Engineer: The target is a bacterial glyoxalase/bleomycin resistance protein/dioxygenase.

Target sequence: MMKFDHAALQVQNMDRAIAFYTEKLGFTLNNRAINQEEQEEYAFISAGNVRIELIQDLTNDYTLPILKKPFCPHLCVEVEDLEVAVRDLEAMEIPILRGPLEIENEETWVYFSDPDHNVLEFIQWYNKK

Starting nanobody, numbered sequentially: QVQLVESGGALVQPGGSLRLSCAASGFTSGVKNMRWYRQAPGKEREWVAGIFGILGNISYEDSVEGRFTISRDDARNTVYLQMNSLKPEDTAVYYCTKGVWVSSIDRLVYYWGQGTQVTVSS

Modelled complex:
Amino acid sequence: MMKFDHAALQVQNMDRAIAFYTEKLGFTLNNRAINQEEQEEYAFISAGNVRIELIQDLTNDYTLPILKKPFCPHLCVEVEDLEVAVRDLEAMEIPILRGPLEIENEETWVYFSDPDHNVLEFIQWYNKK
Amino acid sequence: QVQLVESGGALVQPGGSLRLSCAASGFTSGVKNMRWYRQAPGKEREWVAGIFGILGNISYEDSVEGRFTISRDDARNTVYLQMNSLKPEDTAVYYCTKGVWVSSIDRLVYYWGQGTQVTVSS
Repeated sequence: MMKFDHAALQVQNMDRAIAFYTEKLGFTLNNRAINQEEQEEYAFISAGNVRIELIQDLTNDYTLPILKKPFCPHLCVEVEDLEVAVRDLEAMEIPILRGPLEIENEETWVYFSDPDHNVLEFIQWYNKK
Repeated sequence: QVQLVESGGALVQPGGSLRLSCAASGFTSGVKNMRWYRQAPGKEREWVAGIFGILGNISYEDSVEGRFTISRDDARNTVYLQMNSLKPEDTAVYYCTKGVWVSSIDRLVYYWGQGTQVTVSS
């Protein structure tokens, strides 16, 4: 039986990315190492059952993605209260790209990004599909 | 203005339980980025447990995992540390801390309470 293991995000600066995910968002840093053969630095971070791999190419400059609709790809974390999540984003000085958005009686959500323009979403479900 | 008030420290026997509280007031963020530290006499201050970041991820120091439980009450701006199966080596002053993002220096700055004494003795 196949299981989902992780999503990977490219970053321009590993120290900056780790600080964002651990200090601002609250992920745990599980592992950090250099793959000499691939000339990449990688780190695994987790929160609950979610695993993310951060990857930095050590051989080339990374051009950050353009942040525009439809804001894909993105990773989404479900939150209990989106209004609280928005205030937390503001307190950590993380700009909201779009939202709060709402589908009546179903969901409300926001998009934001990490420092390397990887898109993230917080969602609150009223009626989860 | 900002204030952290710890309570609940006491003398207990080995194997006993104790619940610490830390009430936070004057902060704009909720009870996330709150940690418990402890310091035994003559020892360095060590991290015990924390609620981290916007996600509120919970983590424990290895020696307390499975025995201690951190929890929060958002309505009361209070964090708790439930300590079970207490051992003499858990004897320490327990401190509550709260991190606040300070944009001028681009980092979290931690505020500290005054501490509450926990003594575990046979």

Analyst: Every structure and outcome here comes from computation rather than measurement.

Engineer: What does N57F do in the binder's CDR2?

Analyst: It ranks far worse. N57 hydrogen-bonds to target T28 and the backbone of G26, whereas the mutant has no reliable pose. Phenylalanine's side chain cannot make those bonds, which may explain the drop.

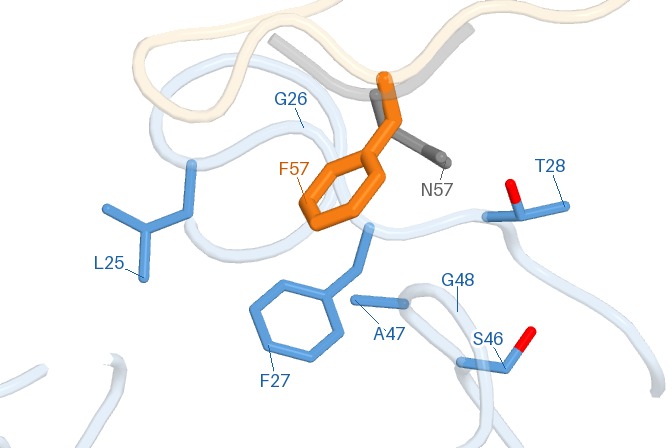
N57F near target G26, T28 and A47, with the old side chain gray, the new one orange and target residues blue. Here and below, any dashes link polar atoms that lie close in one sampled model; only those that persist from model to model count as bonds in the text.

Engineer: What about I54L in CDR2 with S103P in CDR3?

Analyst: That pair ranks far lower. In the parent, I54 nestles against target L25, D88, L89, M92 and F122 and pairs its backbone with those of K24 and L25, while S103 hydrogen-bonds to target E93. The mutant cannot be placed confidently, and neither mutation can be singled out.

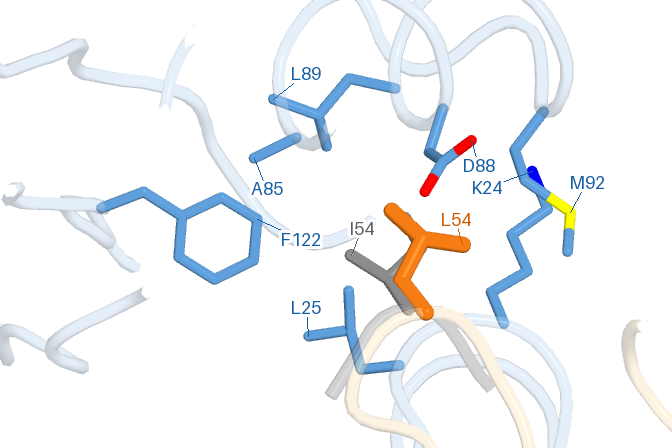
I54L among target L25, L89, M92 and F122.

Engineer: And I54L with S103F?

Analyst: It is also far inferior by the score, with no dependable pose. Leucine branches differently from isoleucine, and phenylalanine lacks the hydroxyl that serine offers target E93. Either could matter.

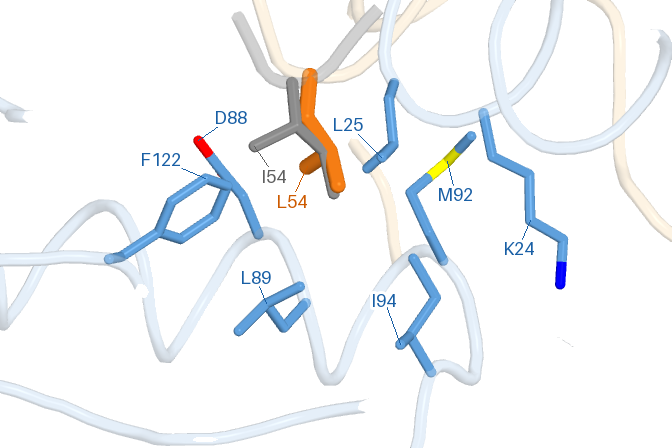
I54L with target L25, M92, I94 and F122.

Engineer: How does K32I fare in CDR1?

Analyst: It ranks better and becomes the parent. The lysine's salt bridge to target D88 gives way to packing against D88 and M92, and binder G30 gains a backbone hydrogen bond to D88. Those target residues lie a helical turn apart, and a compact hydrophobic side chain seems to suit the surface between them.

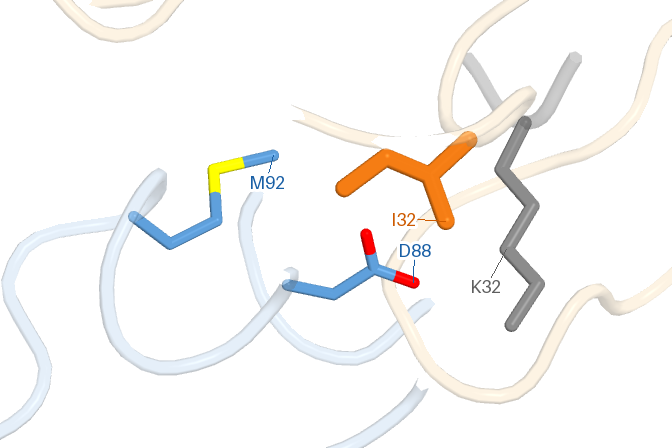
K32I beside target D88 and M92.

Engineer: Suppose we add S29F in CDR1 and S103A.

Analyst: The mutant ranks lower. S29 only grazes the target, and F29 gains packing against target A91, but binder G30 loses its bond to D88. Position 103 hardly reaches target E93 before or after. The added packing may not repay the lost bond.

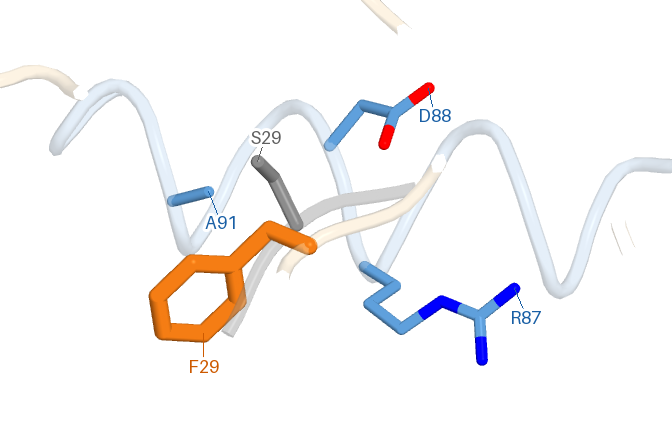
S29F near target R87, D88 and A91.

Engineer: What happens with W101D in CDR3?

Analyst: It is expected to hurt badly. Tryptophan lies across target K24, M92 and E93. Aspartate still meets M92 and forms a salt bridge with K24, but puts a negative charge near E93, and binder N57 loses its bond to target G26. Repulsion and lost surface probably outweigh the bridge.

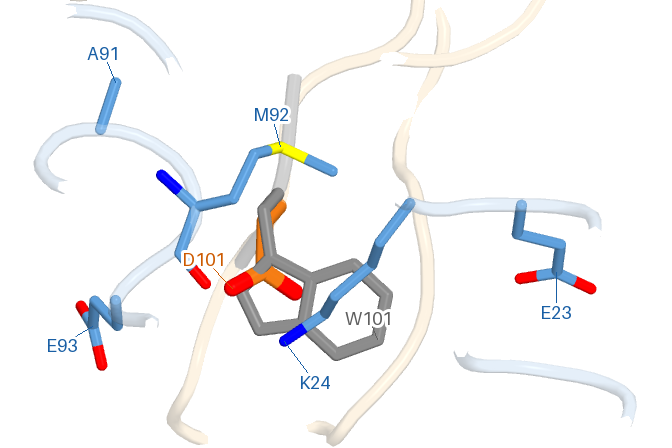
W101D with target K24, M92 and E93.

Engineer: And L108Y, in the same loop?

Analyst: It ranks much worse. Tyrosine keeps leucine's contact with target M92, rests against E23 and hydrogen-bonds to its backbone. However, binder W101 loses its packing against target E93, so the larger ring may be disturbing a useful neighbor.

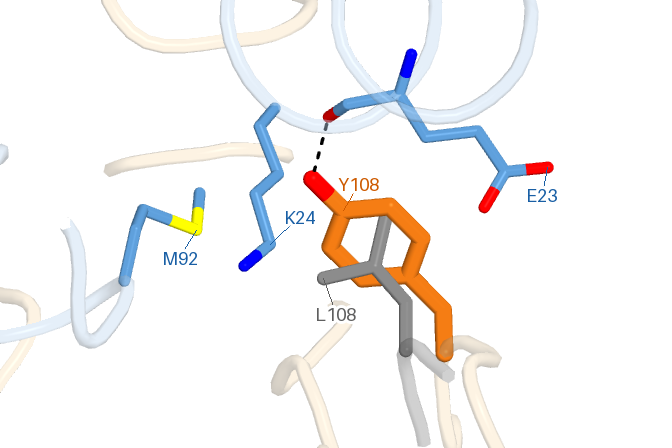
L108Y near target E23, K24 and M92.

Engineer: How about I32Y with W101R?

Analyst: That is inferior by the score. Y32 retains the packing and adds a hydrogen bond to target D88, while R101 trades tryptophan's broad contact for a salt bridge to target E23, which binder N33 also engages. The binder loses G30's bond and L108's packing, and its D74 approaches the like-charged target D88. The new polar contacts apparently fail to compensate.

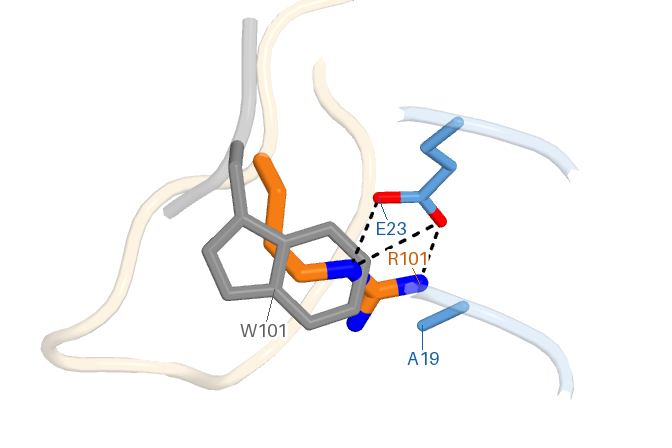
W101R near target A19 and E23, with the old binder laid onto the new pose.

Engineer: What do N57Q and L108R do together?

Analyst: They rank worse. Q57 leans against target A47 instead of bonding to G26 and T28. R108 leaves target M92 for E23, bonding to its backbone, and binder W101 loses its packing against E93. Either mutation could be responsible.

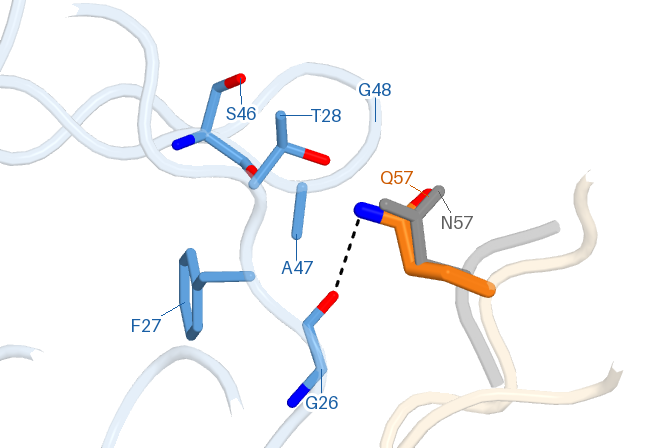
N57Q with target G26, T28 and A47.

Engineer: And S103G alone?

Analyst: It ranks about the same, so the parent stays. Both residues merely brush target E93, suggesting that the serine side chain contributes little in this parent.

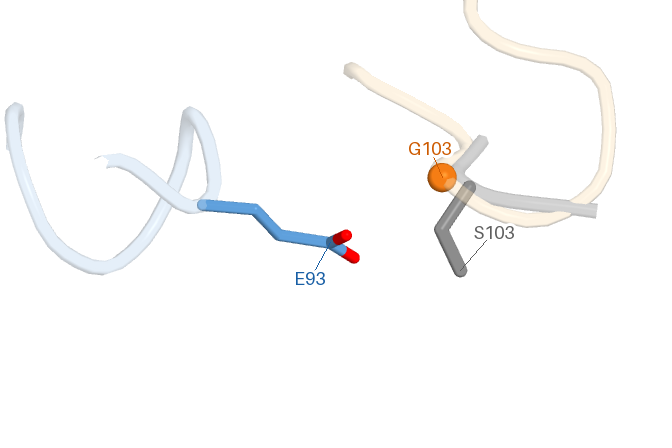
S103G beside target E93.

Engineer: What of I54L with S103P, now that the parent carries I32?

Analyst: The pair ranks lower. L54 keeps isoleucine's partners, and P103 packs against target E93, which serine hardly reaches. These contacts do not explain the decline.

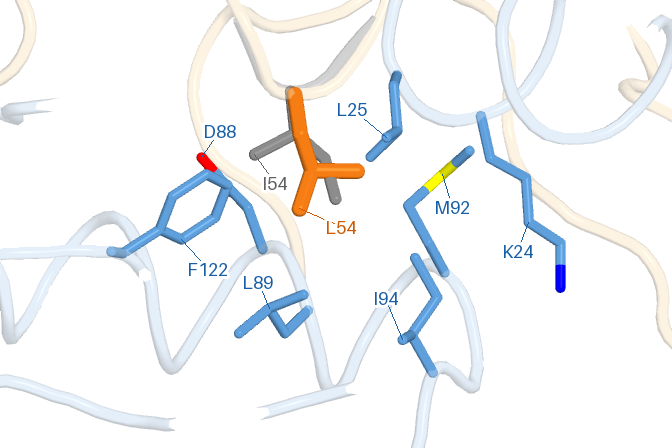
I54L amid target K24, L25, L89 and F122.

Engineer: How does I54F with W101N compare?

Analyst: It ranks far lower and yields no trustworthy pose. Phenylalanine may crowd isoleucine's site around target L25, L89 and F122, while asparagine probably cannot cover K24, M92 and E93 as tryptophan does. Their effects cannot be separated.

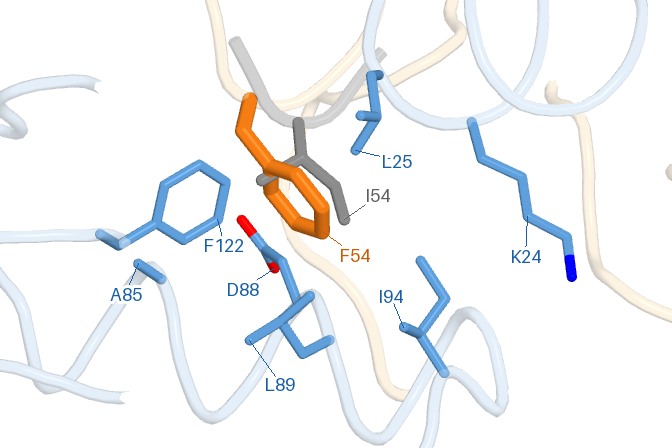
I54F among target L25, A85, L89 and F122.

Engineer: What about G53W in CDR2?

Analyst: It is expected to hurt greatly. Glycine skims target residues E23 through G26, and the mutant's placement is uncertain. There may be no room for a large side chain so near the target's backbone.

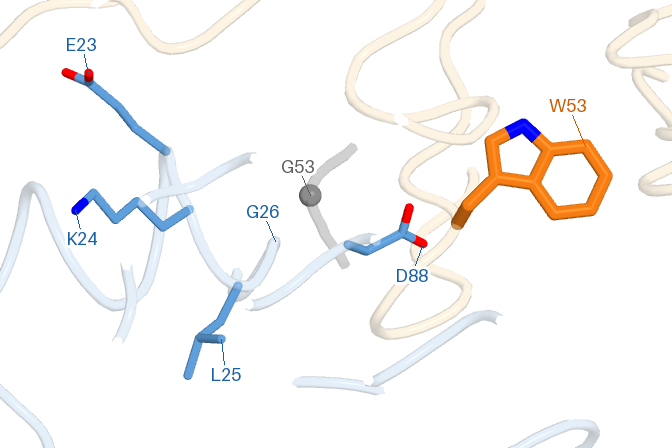
G53W near target E23 through G26 and D88, with the mutant laid onto the parent's pose.

Engineer: And G53W combined with S29M?

Analyst: That also ranks far worse. M29 gains packing against target A91, while W53 only grazes D88. Binder D74 forms a salt bridge with target R87, but binder R72 comes near that same positive charge. G30 loses its bond to target D88, and I54 its backbone pairing with K24 and L25, consistent with tryptophan displacing CDR2.

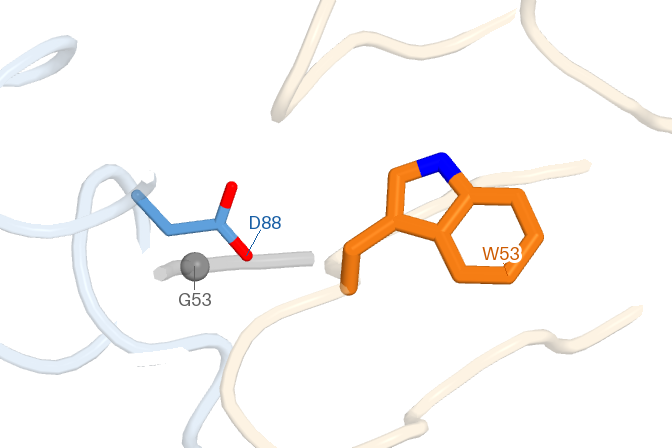
G53W beside target D88, with the old binder laid onto the new pose.

Engineer: What comes of F52M and G56K, both in CDR2?

Analyst: This mutant ranks higher, and both mutations carry forward. Position 52 touches target L25 and G26 only lightly either way. Position 56 goes from brushing L25 to forming a salt bridge with target D88. That bridge is a plausible cause, though G56K is not tested alone.

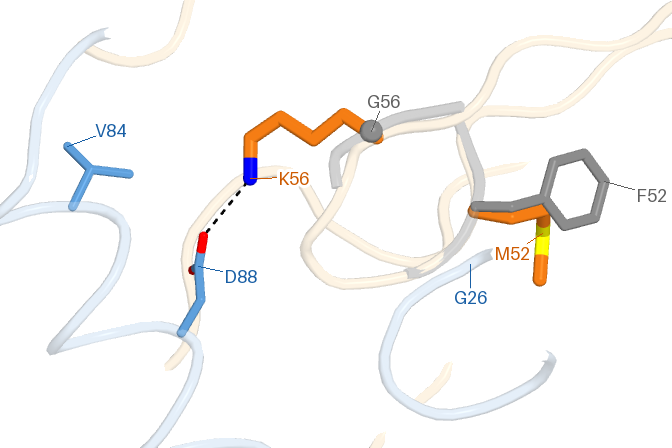
G56K and F52M with target G26, V84 and D88.

Engineer: How about I54V with W101Y?

Analyst: It ranks roughly level, and the parent is retained. Valine preserves the backbone pairing and the packing, except against target M92. Tyrosine covers target K24, M92 and E93 as tryptophan does. A beta-branched residue at 54 and an aromatic one at 101 seem to preserve what matters.

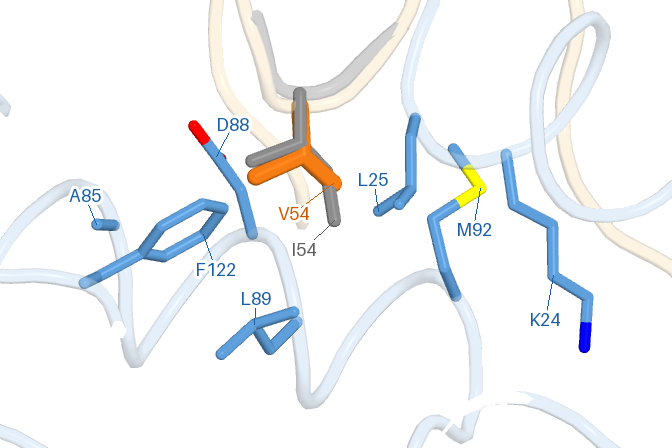
I54V among target L25, L89, M92 and F122.

Engineer: And V31T in CDR1 with I58K in CDR2?

Analyst: They are expected to hurt. Neither position has a consistent target contact before or after, so the contacts offer no explanation.

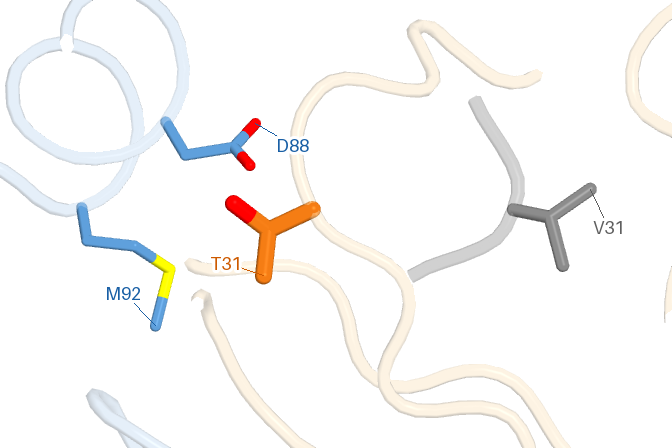
V31T with target D88 and M92, the old binder laid onto the new pose.

Engineer: What does G30S in CDR1 do with N57Q?

Analyst: It is superior by the score, and both mutations are kept. G30 only skims target R87 and D88 in this parent, whereas S30 hydrogen-bonds to D88 through backbone and side chain. Q57 keeps the bond to target T28 but loses the one to G26. Serine looks the likelier contributor, but no mutant isolates it.

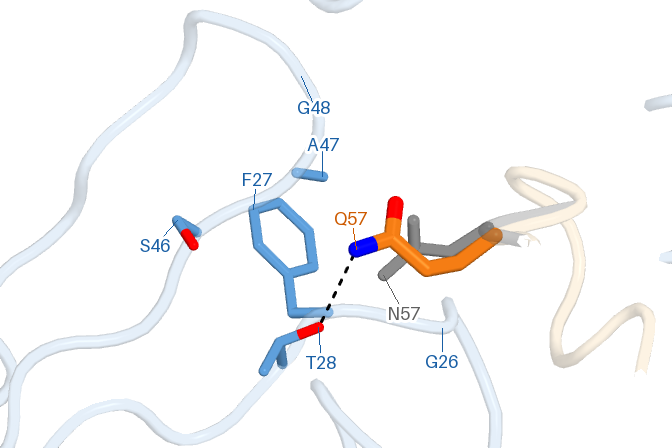
N57Q near target G26, F27 and T28.

Engineer: Which design is best overall?

Analyst: That one, carrying G30S, K32I, F52M, G56K and N57Q. It ranks far better than the start, and its interface is predicted with confidence.

Final sequence: QVQLVESGGALVQPGGSLRLSCAASGFTSSVINMRWYRQAPGKEREWVAGIMGILKQISYEDSVEGRFTISRDDARNTVYLQMNSLKPEDTAVYYCTKGVWVSSIDRLVYYWGQGTQVTVSS

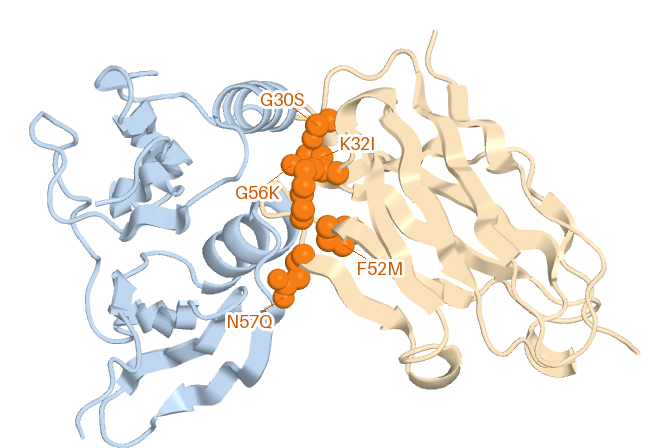
The final complex, with the target pale blue, the binder pale orange and side chains that differ from the start as orange spheres.

Engineer: So what does this target want from a binder?

Analyst: The predictions favor a hydrophobic CDR2 tip anchored by backbone pairing with target K24 and L25. Binder I54 meets target L25, L89, M92 and F122, while binder L55, never mutated here, meets L25, F27, V77 and F122. Position 54 appears to prefer a beta-branched side chain, with glycine beside it at 53.

Around target D88 and M92, they favor a compact hydrophobic residue at binder position 32, and probably a small hydrogen-bond donor at 30 and a positive charge at 56. They also favor an amide at 57 reaching target T28, an aromatic ring at 101 and leucine at 108. In the final model, the backbones of binder T28 and S29 bond to target R87, binder S103 bonds to target E93, and framework R72 forms a salt bridge with target E80, although binder D74 brings a like charge close.

The predictions argue against bulky rings at 53, 57 and 108, charges at 101, and the combinations carrying leucine or phenylalanine at 54. A new salt bridge or hydrogen bond is expected to help mainly when the existing packing and backbone pairing survive.